User: The target is the type-4 uracil-DNA glycosylase of a Bacillota bacterium.

Target sequence: MNDRIFFEKWIKWNGLEYSPLKRISSQDGSEAWKDLQNEVSCCRACLYGAERLHTVFGEGATNARLVFVGEGPGREEDESGRPFVGRAGRLLRKILEETGIDPSYIYIANIVKCRPFNNENPREEAVRACLPFLERQLMLLSPRLIVALGKVPGTILSGEKGIRITREHGRVTRHGKFPLLLTFHPSFLIRPNGASFIPAFKEDLLKALDYIC

Starting minibinder: NDLTKEEYEELLLQYGHKVQELRSEGFSKRYEELKKKGISEEDKKKAIDMLEKLSSLAFETFYLVYNLEFEKAKEKFEEAQKAKEELDNYMKSL

Predicted structure:
Amino acid sequence: MNDRIFFEKWIKWNGLEYSPLKRISSQDGSEAWKDLQNEVSCCRACLYGAERLHTVFGEGATNARLVFVGEGPGREEDESGRPFVGRAGRLLRKILEETGIDPSYIYIANIVKCRPFNNENPREEAVRACLPFLERQLMLLSPRLIVALGKVPGTILSGEKGIRITREHGRVTRHGKFPLLLTFHPSFLIRPNGASFIPAFKEDLLKALDYIC
Amino acid sequence: NDLTKEEYEELLLQYGHKVQELRSEGFSKRYEELKKKGISEEDKKKAIDMLEKLSSLAFETFYLVYNLEFEKAKEKFEEAQKAKEELDNYMKSL
């Protein structure tokens, strides 16, 4: 079965009429972004939806060239609705500033938009329900590079098993058409046993700078 | 094949959000229908497990299509179609 015939069948199987290459307005991008924001803000599709205070959609420039992807909201993020505002997030923002990465090139998001119970790693069913929102964000943002912050987003976005961030940080792989840089999660770097890796994390961010220029 | 990657990306912009919406609504609707059905709790749990399997396979198919991994997507799509047929046949047997 060729790709076009498959795609048409898949669309129809999901209950849609297929009409190839209808003209698309070039000005629908900002409306699509707003619609996505509204969908996320009201979403209760996974088990984390019942107890979250706020969804955390993401934050940054809509024309960003770098998208940083973490695991999910912590307590402070849940309370504020903003990503990376806790201790780990403040370290990330400080290091980005020290590395000279202009905030106008950055968007920050997470694999899941709702706080996991007791800050656990996101459960597979929550990832399945929520990851499509990130995919739509990535398509609309069209970044030059995705930066996976830690093993969890690195594993999910690369599809690779057995990633060891202390060995593989700085490696560029792929998420679909997008280059994907693997690096440390800031929550590891704030701990005594992780702080010695901060220079390596800065080197990884310097590599990310090559995608801005 | 006739379509470029860019043309598939344009089609995914056109259809992708609606596919996600209809898939989610379809699962929720079938789940609620199963909860209300006058069948044993054992049969209800089995049907719900089959529905969850279908939902997982449909999501994996969506994920693979969205990343233009069409060879893997075709395989996962066949698995999803079989899972739907199995669920539908099981429901008819009740």
């Amino acid at each position: 079965m060729n790709d076009r015939i498959f795609f048409e069948k898949w669309i129809k199987w999901n209950g849609l009429e297929y009409s190839p290459l209808k003209r698309i307005s070039s000005q629908d991008g900002s409306e699509a972004w707003k619609d996505l924001q509204n969908e996320v803000s009201c979403c209760r599709a996974c088990l984390y939806g019942a107890e979250r205070l706020h969804t955390v959609f993401g934050e940054g420039a809509t024309n960003a060239r770098l998208v940083f992807v973490g695991e999910g909201p912590g307590r402070e993020e849940d309370e504020s609705g903003r990503p990376f505002v806790g201790r780990a997030g403040r370290l990330l923002r400080k290091i980005l500033e020290e590395t000279g990465i202009d905030p106008s090139y950055i968007y920050i998001a997470n694999i899941v938009k709702c706080r996991p119970f007791n800050n656990e790693n996101p459960r597979e069913e929550a990832v399945r329900a929520c990851l499509p929102f990130l995919e739509r964000q990535l398509m609309l943002l069209s970044p030059r590079l995705i930066v996976a912050l830690g093993k969890v987003p690195g594993t999910i976005l690369s599809g690779e098993k057995g990633i060891r961030i202390t060995r593989e940080h700085g490696r560029v792989t792929r998420h679909g058409k997008f280059p994907l840089l693997l690096t440390f999660h800031p929550s590891f770097l704030i701990r005594p046993n992780g702080a010695s890796f901060i220079p390596a994390f800065k080197e990884d961010l310097l590599k990310a700078l090559d995608y801005i220029c | 094949n006739d379509l470029t990657k860019e043309e598939y990306e344009e089609l995914l912009l056109q259809y992708g959000h609606k596919v996600q919406e209809l898939r989610s609504e379809g699962f929720s609707k079938r789940y609620e229908e199963l909860k209300k059905k006058g069948i044993s709790e054992e049969d209800k749990k089995k049907a719900i497990d089959m529905l969850e399997k279908l939902s997982s396979l449909a999501f994996e198919t969506f994920y693979l299509v969205y990343n233009l991994e069409f060879e893997k997507a075709k395989e996962k799509f066949e698995e999803a179609q079989k899972a739907k047929e199995e669920l539908d046949n099981y429901m008819k047997s009740l």

Expert: All the structures and outcomes here are computer predictions, with nothing measured in a lab.

User: What do H17R in the binder's first helix and A80D in its third do?

Expert: This candidate scores about level with the starting design, which remains the template for further changes. Neither is placed reliably on the target, so the added charges have no clear partners.

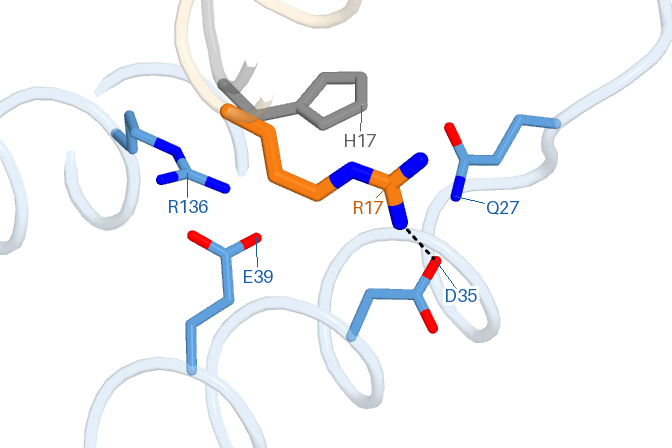
H17R near the target's Gln27, Asp35, Glu39 and Arg136, with the old side chain gray, the new one orange and target residues blue. Here and below, any dashes link polar atoms that lie close in one sampled model; the text goes by what most predictions agree on, which may be fewer bonds.

User: What about L13A, F59G and Q81N, one in each helix?

Expert: The score hardly moves, and the template stays. In this candidate, binder Asn81 hydrogen-bonds to the target's Trp13, while the small Ala13 and Gly59 make no consistent contact. The template has no dependable pose for comparison.

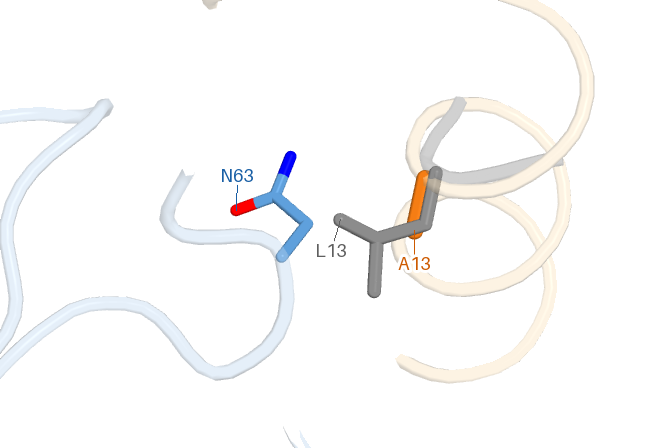
L13A near the target's Asn63, with the old binder overlaid on the new pose.

User: And F77I with K84M, both in the third helix?

Expert: That pair scores below the template and is dropped. It removes an aromatic ring and a positive charge, but with both poses uncertain, contacts cannot explain the decline.

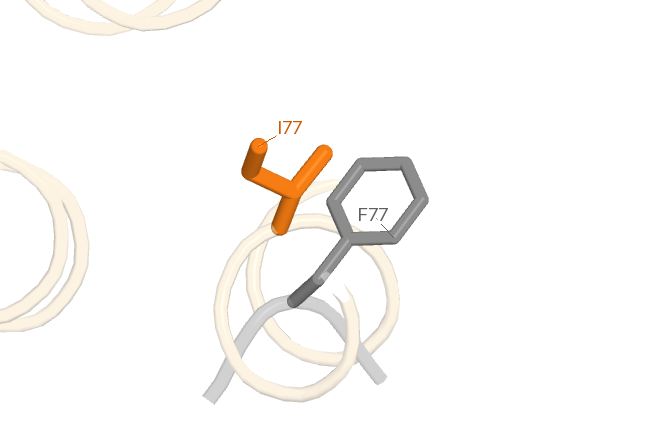
F77I, with the old binder overlaid on the new pose and no target residue near enough to draw.

User: Suppose two glutamates turn hydrophobic, with E9M and E71L.

Expert: The result is essentially a tie, so neither is kept. Removing these charges from the first and third helices leaves the binder's placement unresolved.

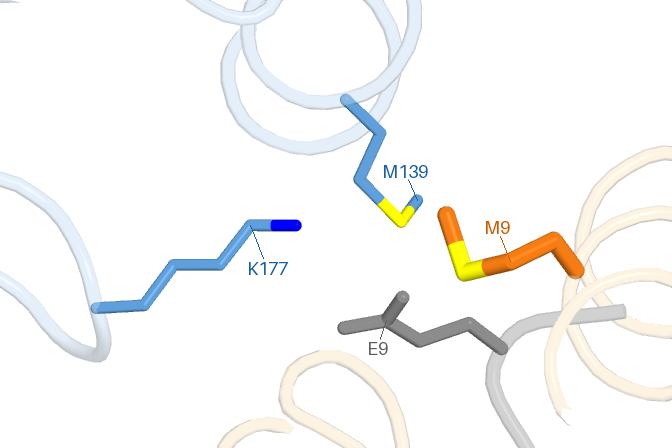
E9M beside the target's Met139 and Lys177.

User: How do Q20A in the first helix and K74V and Q81Y in the third fare?

Expert: Together they score below the template, which is retained. No trustworthy contacts appear before or after, and the loss cannot be assigned to any one change.

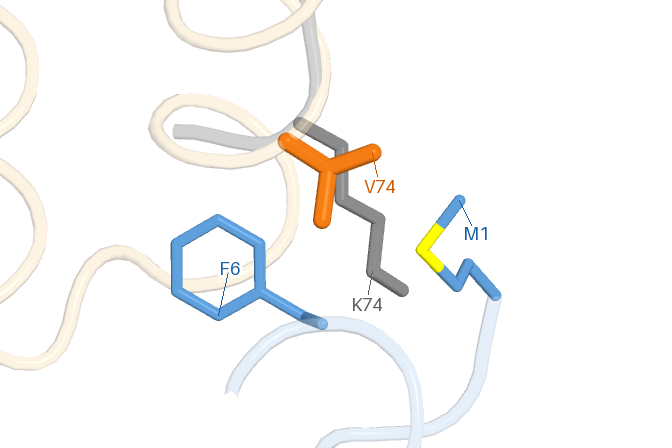
K74V near the target's Met1 and Phe6, with the old binder overlaid on the new pose.

User: What does Y8F do in the first helix?

Expert: It scores much like the template and is not adopted. Without its hydroxyl, the ring rests against the target's Asp3, Arg4 and Phe7. Tyr8 has no reliable placement to compare, and these contacts bring no evident advantage.

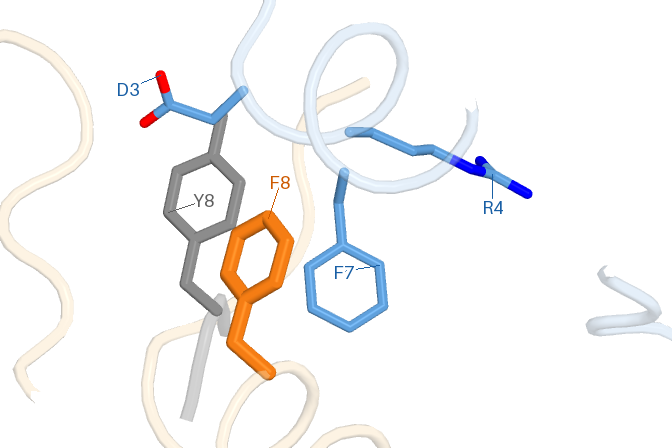
Y8F with the target's Asp3, Arg4 and Phe7.

User: How about Q20E, plus S56A in the second helix?

Expert: The template and this candidate come out about even, so the template stands. Adding a charge at 20 and removing a hydroxyl at 56 still gives no settled binding position.

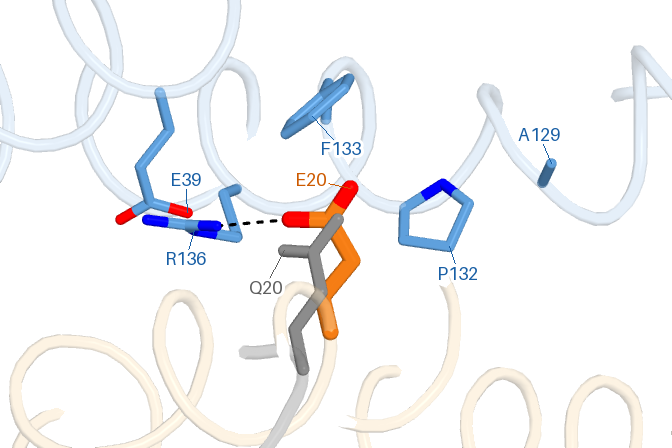
Q20E near the target's Glu39, Ala129, Pro132, Phe133 and Arg136.

User: Does N1S, at the binder's very tip, matter?

Expert: It makes no real difference and is left out. One small polar residue replaces another, and the pose is uncertain with either.

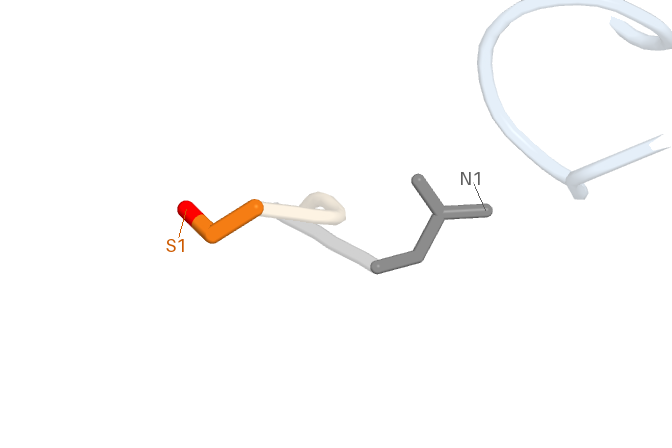
N1S, with the old binder overlaid on the new pose and no target residue within drawing range.

User: What comes of S56D and Y66F in the second helix?

Expert: They score on a par with the template, and neither carries forward. The binder gains an acid and loses a hydroxyl, but its placement remains too doubtful to interpret.

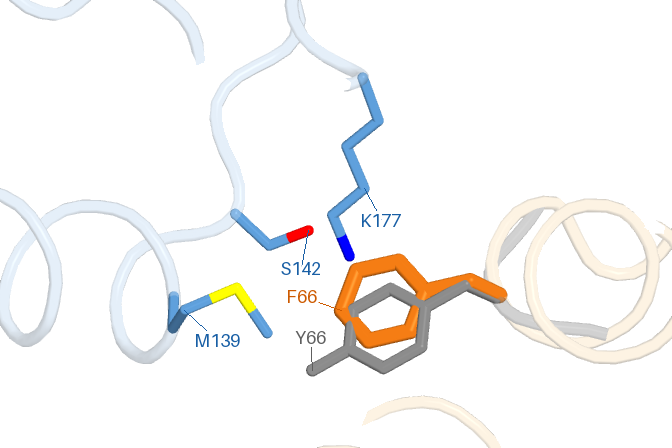
Y66F near the target's Met139, Ser142 and Lys177, with the old binder overlaid on the new pose.

User: And Q14E and Y15E in the first helix, with Y63F in the second?

Expert: The score is roughly unchanged, as the template stays in place. Neither the neighboring acids nor the phenylalanine has an identifiable partner, since docking is unresolved in both designs.

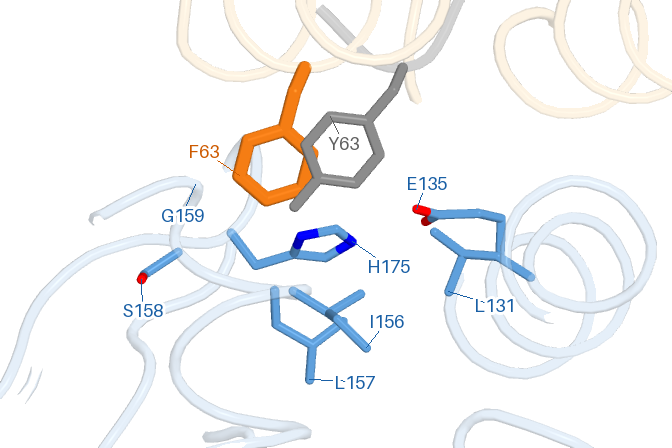
Y63F near the target's Leu131, Glu135, Ile156, Leu157, Ser158, Gly159 and His175.

User: What happens with F59D alone?

Expert: It scores about the same and is set aside. The template's Phe59 has no firm placement, and the new aspartate only grazes the target's Arg128. Their charges are opposite, but no salt bridge appears.

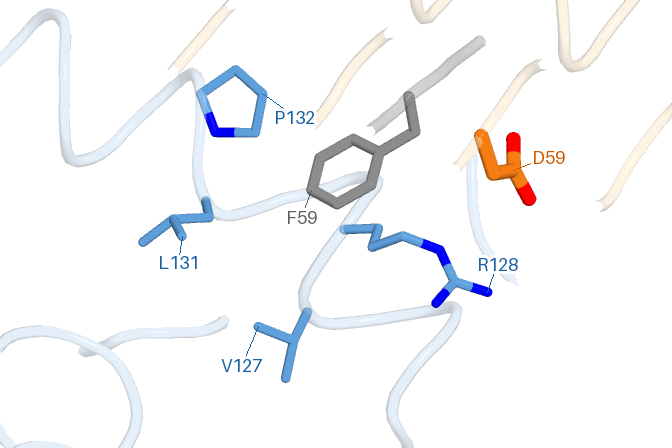
F59D with the target's Val127, Arg128, Leu131 and Pro132.

User: What about D2E in the opening loop, with Q20N and F62Y?

Expert: This candidate scores above the template and replaces it, carrying all three changes forward. Where the pose was uncertain, binder Asn20 now hydrogen-bonds to the backbone of the target's Arg128 and Ala129 and packs against Ala129 and Pro132. In the second helix, Tyr62 lies against the target's Trp10 and Pro132.

A short amide suits exposed backbone, and an aromatic ring suits those ring-shaped neighbors, so both may help anchor the binder. Binder Glu2 looks less favorable, sitting near the similarly charged target Asp3. No change is tested alone, so the credit belongs to the set.

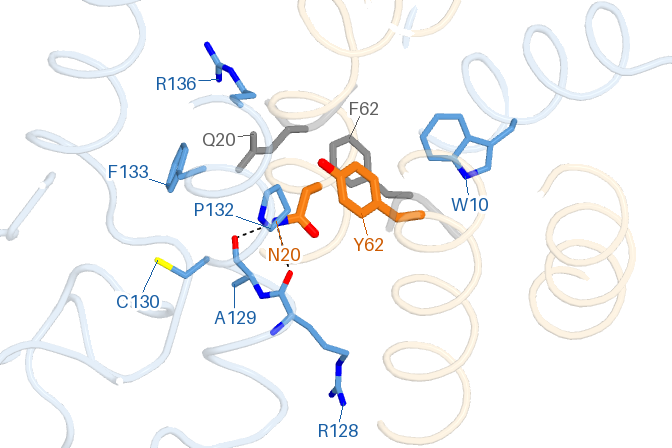
Q20N and F62Y with the target's Trp10, Arg128, Ala129, Cys130, Pro132, Phe133 and Arg136.

User: On that template, what do E10L in the first helix and K74H and K84L in the third do?

Expert: They score far below it and are discarded. In the template, binder Glu10 touches the target's Ile24, and Lys84 lies against its Trp13. Binder Lys74 forms a salt bridge with target Asp3, hydrogen-bonds to the Met1 backbone and packs against Met1, Asp3 and Phe6.

The candidate no longer has a dependable pose. Histidine is shorter than lysine and mostly uncharged, so it plausibly cannot sustain that network, though the other changes may also contribute.

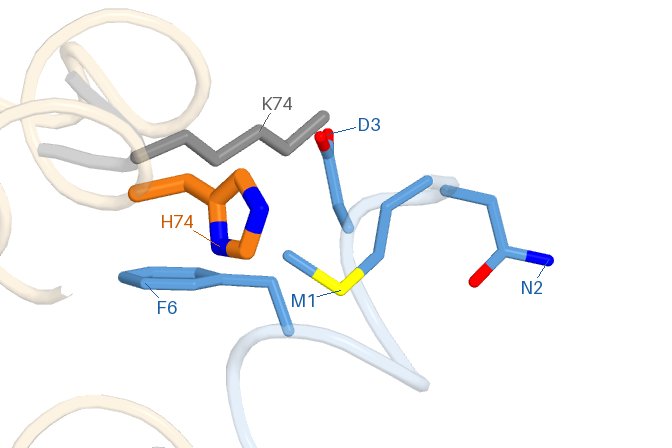
K74H near the target's Met1, Asn2, Asp3 and Phe6, with the variant overlaid on the earlier design's pose.

User: How do F59K, Y63F and Y66E fare along the second helix?

Expert: The candidate scores below the template, which is kept. Beforehand, binder Phe59 packs against the target's Arg128, and Tyr63 touches Leu131 and hydrogen-bonds to His175. Binder Tyr66 rests on target Glu135 and Met139 and hydrogen-bonds to the backbone of Glu135 and Arg136.

Afterward the placement is unreliable. Lys59 could be repelled by Arg128 and Glu66 by Glu135, while Phe63 lacks the bonding hydroxyl, but these possible causes cannot be separated.

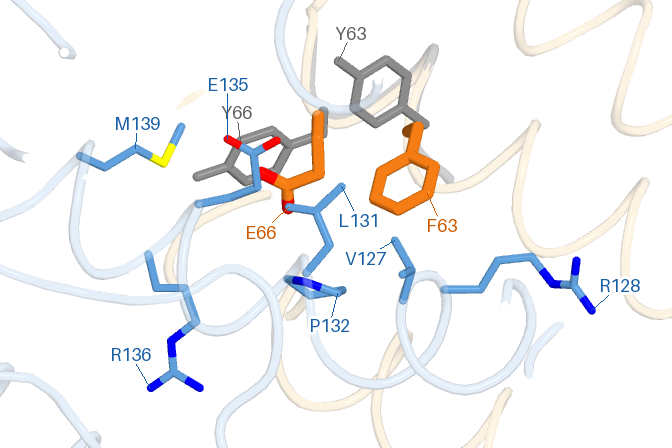
Y63F and Y66E near the target's Val127, Arg128, Leu131, Pro132, Glu135, Arg136 and Met139, with the variant overlaid on the earlier design's pose.

User: And Y63R by itself?

Expert: Arginine scores above tyrosine here, making this the new template. Position 63 trades its contacts with the target's Leu131 and His175 for a salt bridge with Glu135. The long, positive side chain suits that acid, which probably explains the gain and suggests the tyrosine's hydrogen bond is dispensable.

Other contacts shift too. Binder Glu7 gains a salt bridge with target Arg4, and Leu3 meets target Phe7, though Lys5 comes near the like-charged target Lys177. Binder Tyr8 and Tyr66 lose hydrogen bonds to the backbone of Arg4 and Glu135, respectively.

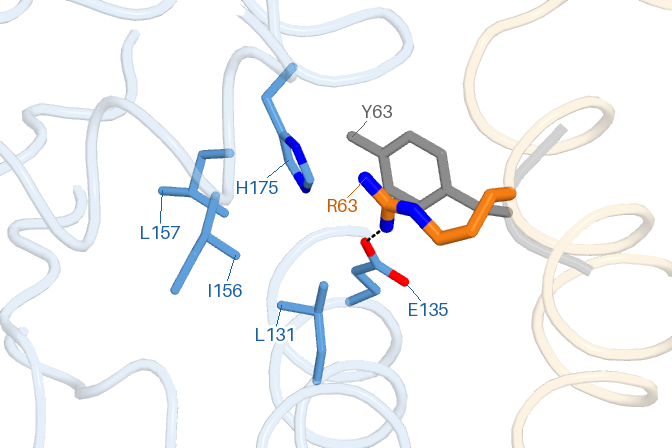
Y63R with the target's Leu131, Glu135, Ile156, Leu157 and His175.

User: What do Y15Q and R23Y do in the first helix?

Expert: The pair scores far above the template, and both are kept. Binder Tyr15 packs against the target's Ile11, whereas Gln15 lies against Trp10 and hydrogen-bonds to Asn14, a natural match between amides. Binder Arg23 only brushes target Ala129, while Tyr23 packs against both Arg128 and Ala129. Its ring offers a broad surface and removes a positive charge near Arg128, which may help.

Elsewhere, binder Leu11 gains contact with target Trp10, Glu9 exchanges a salt bridge with Lys177 for a hydrogen bond to Ser142, and Lys5 is no longer close to Lys177. Either change, or both, could drive the gain.

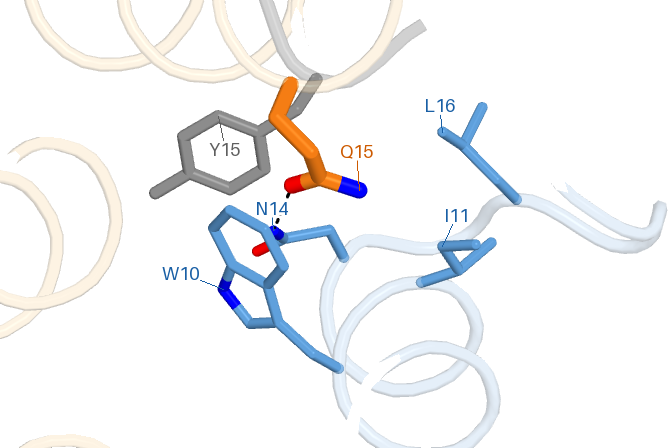
Y15Q with the target's Trp10, Ile11, Asn14 and Leu16.

User: Which design is best overall?

Expert: That last candidate, which combines D2E, Y15Q, Q20N, R23Y, F62Y and Y63R. It scores far above the start, and its interface is predicted with confidence.

Final sequence: NELTKEEYEELLLQQGHKVNELYSEGFSKRYEELKKKGISEEDKKKAIDMLEKLSSLAFETYRLVYNLEFEKAKEKFEEAQKAKEELDNYMKSL

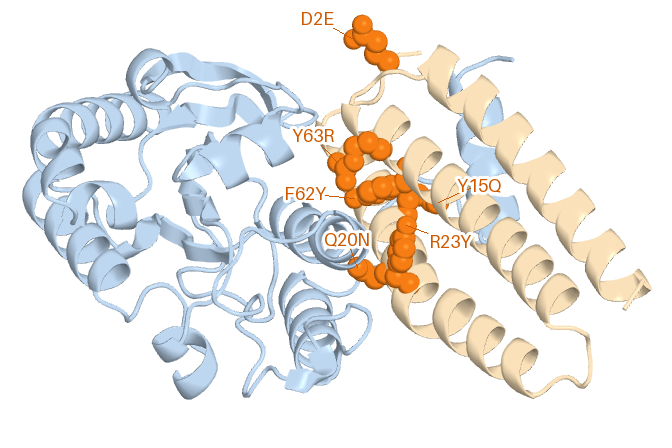
The whole final complex, with the target pale blue, the binder pale orange and side chains that differ from the start as orange spheres.

User: So what does this target want from a binder?

Expert: The predictions favor covering two helical patches. On the target's Phe6, Phe7, Trp10 and Trp13, they place hydrophobic and aromatic side chains, including binder Leu11, Val65, Phe70 and Phe77. At the edges, binder Gln15 offers an amide to Asn14, Lys74 pairs with Asp3, and Glu7 and Glu10 pair with the target's Arg4 and Arg23.

On the patch from target Arg128 to Met139, they favor a short amide at binder position 20, bonding to the Ala129 backbone and Arg136, and aromatic rings at 23, 59 and 66. Binder Tyr62 spans both patches. A positive charge at 63 facing Glu135 is the only gain isolated by a single change.

The predictions argue against replacing binder Lys74 or Lys84 with uncharged residues, or putting like charges opposite the target's Arg128 and Glu135, although those warnings come from grouped changes. They also caution against counting on hydrophobic or charged swaps while the binder has no settled pose.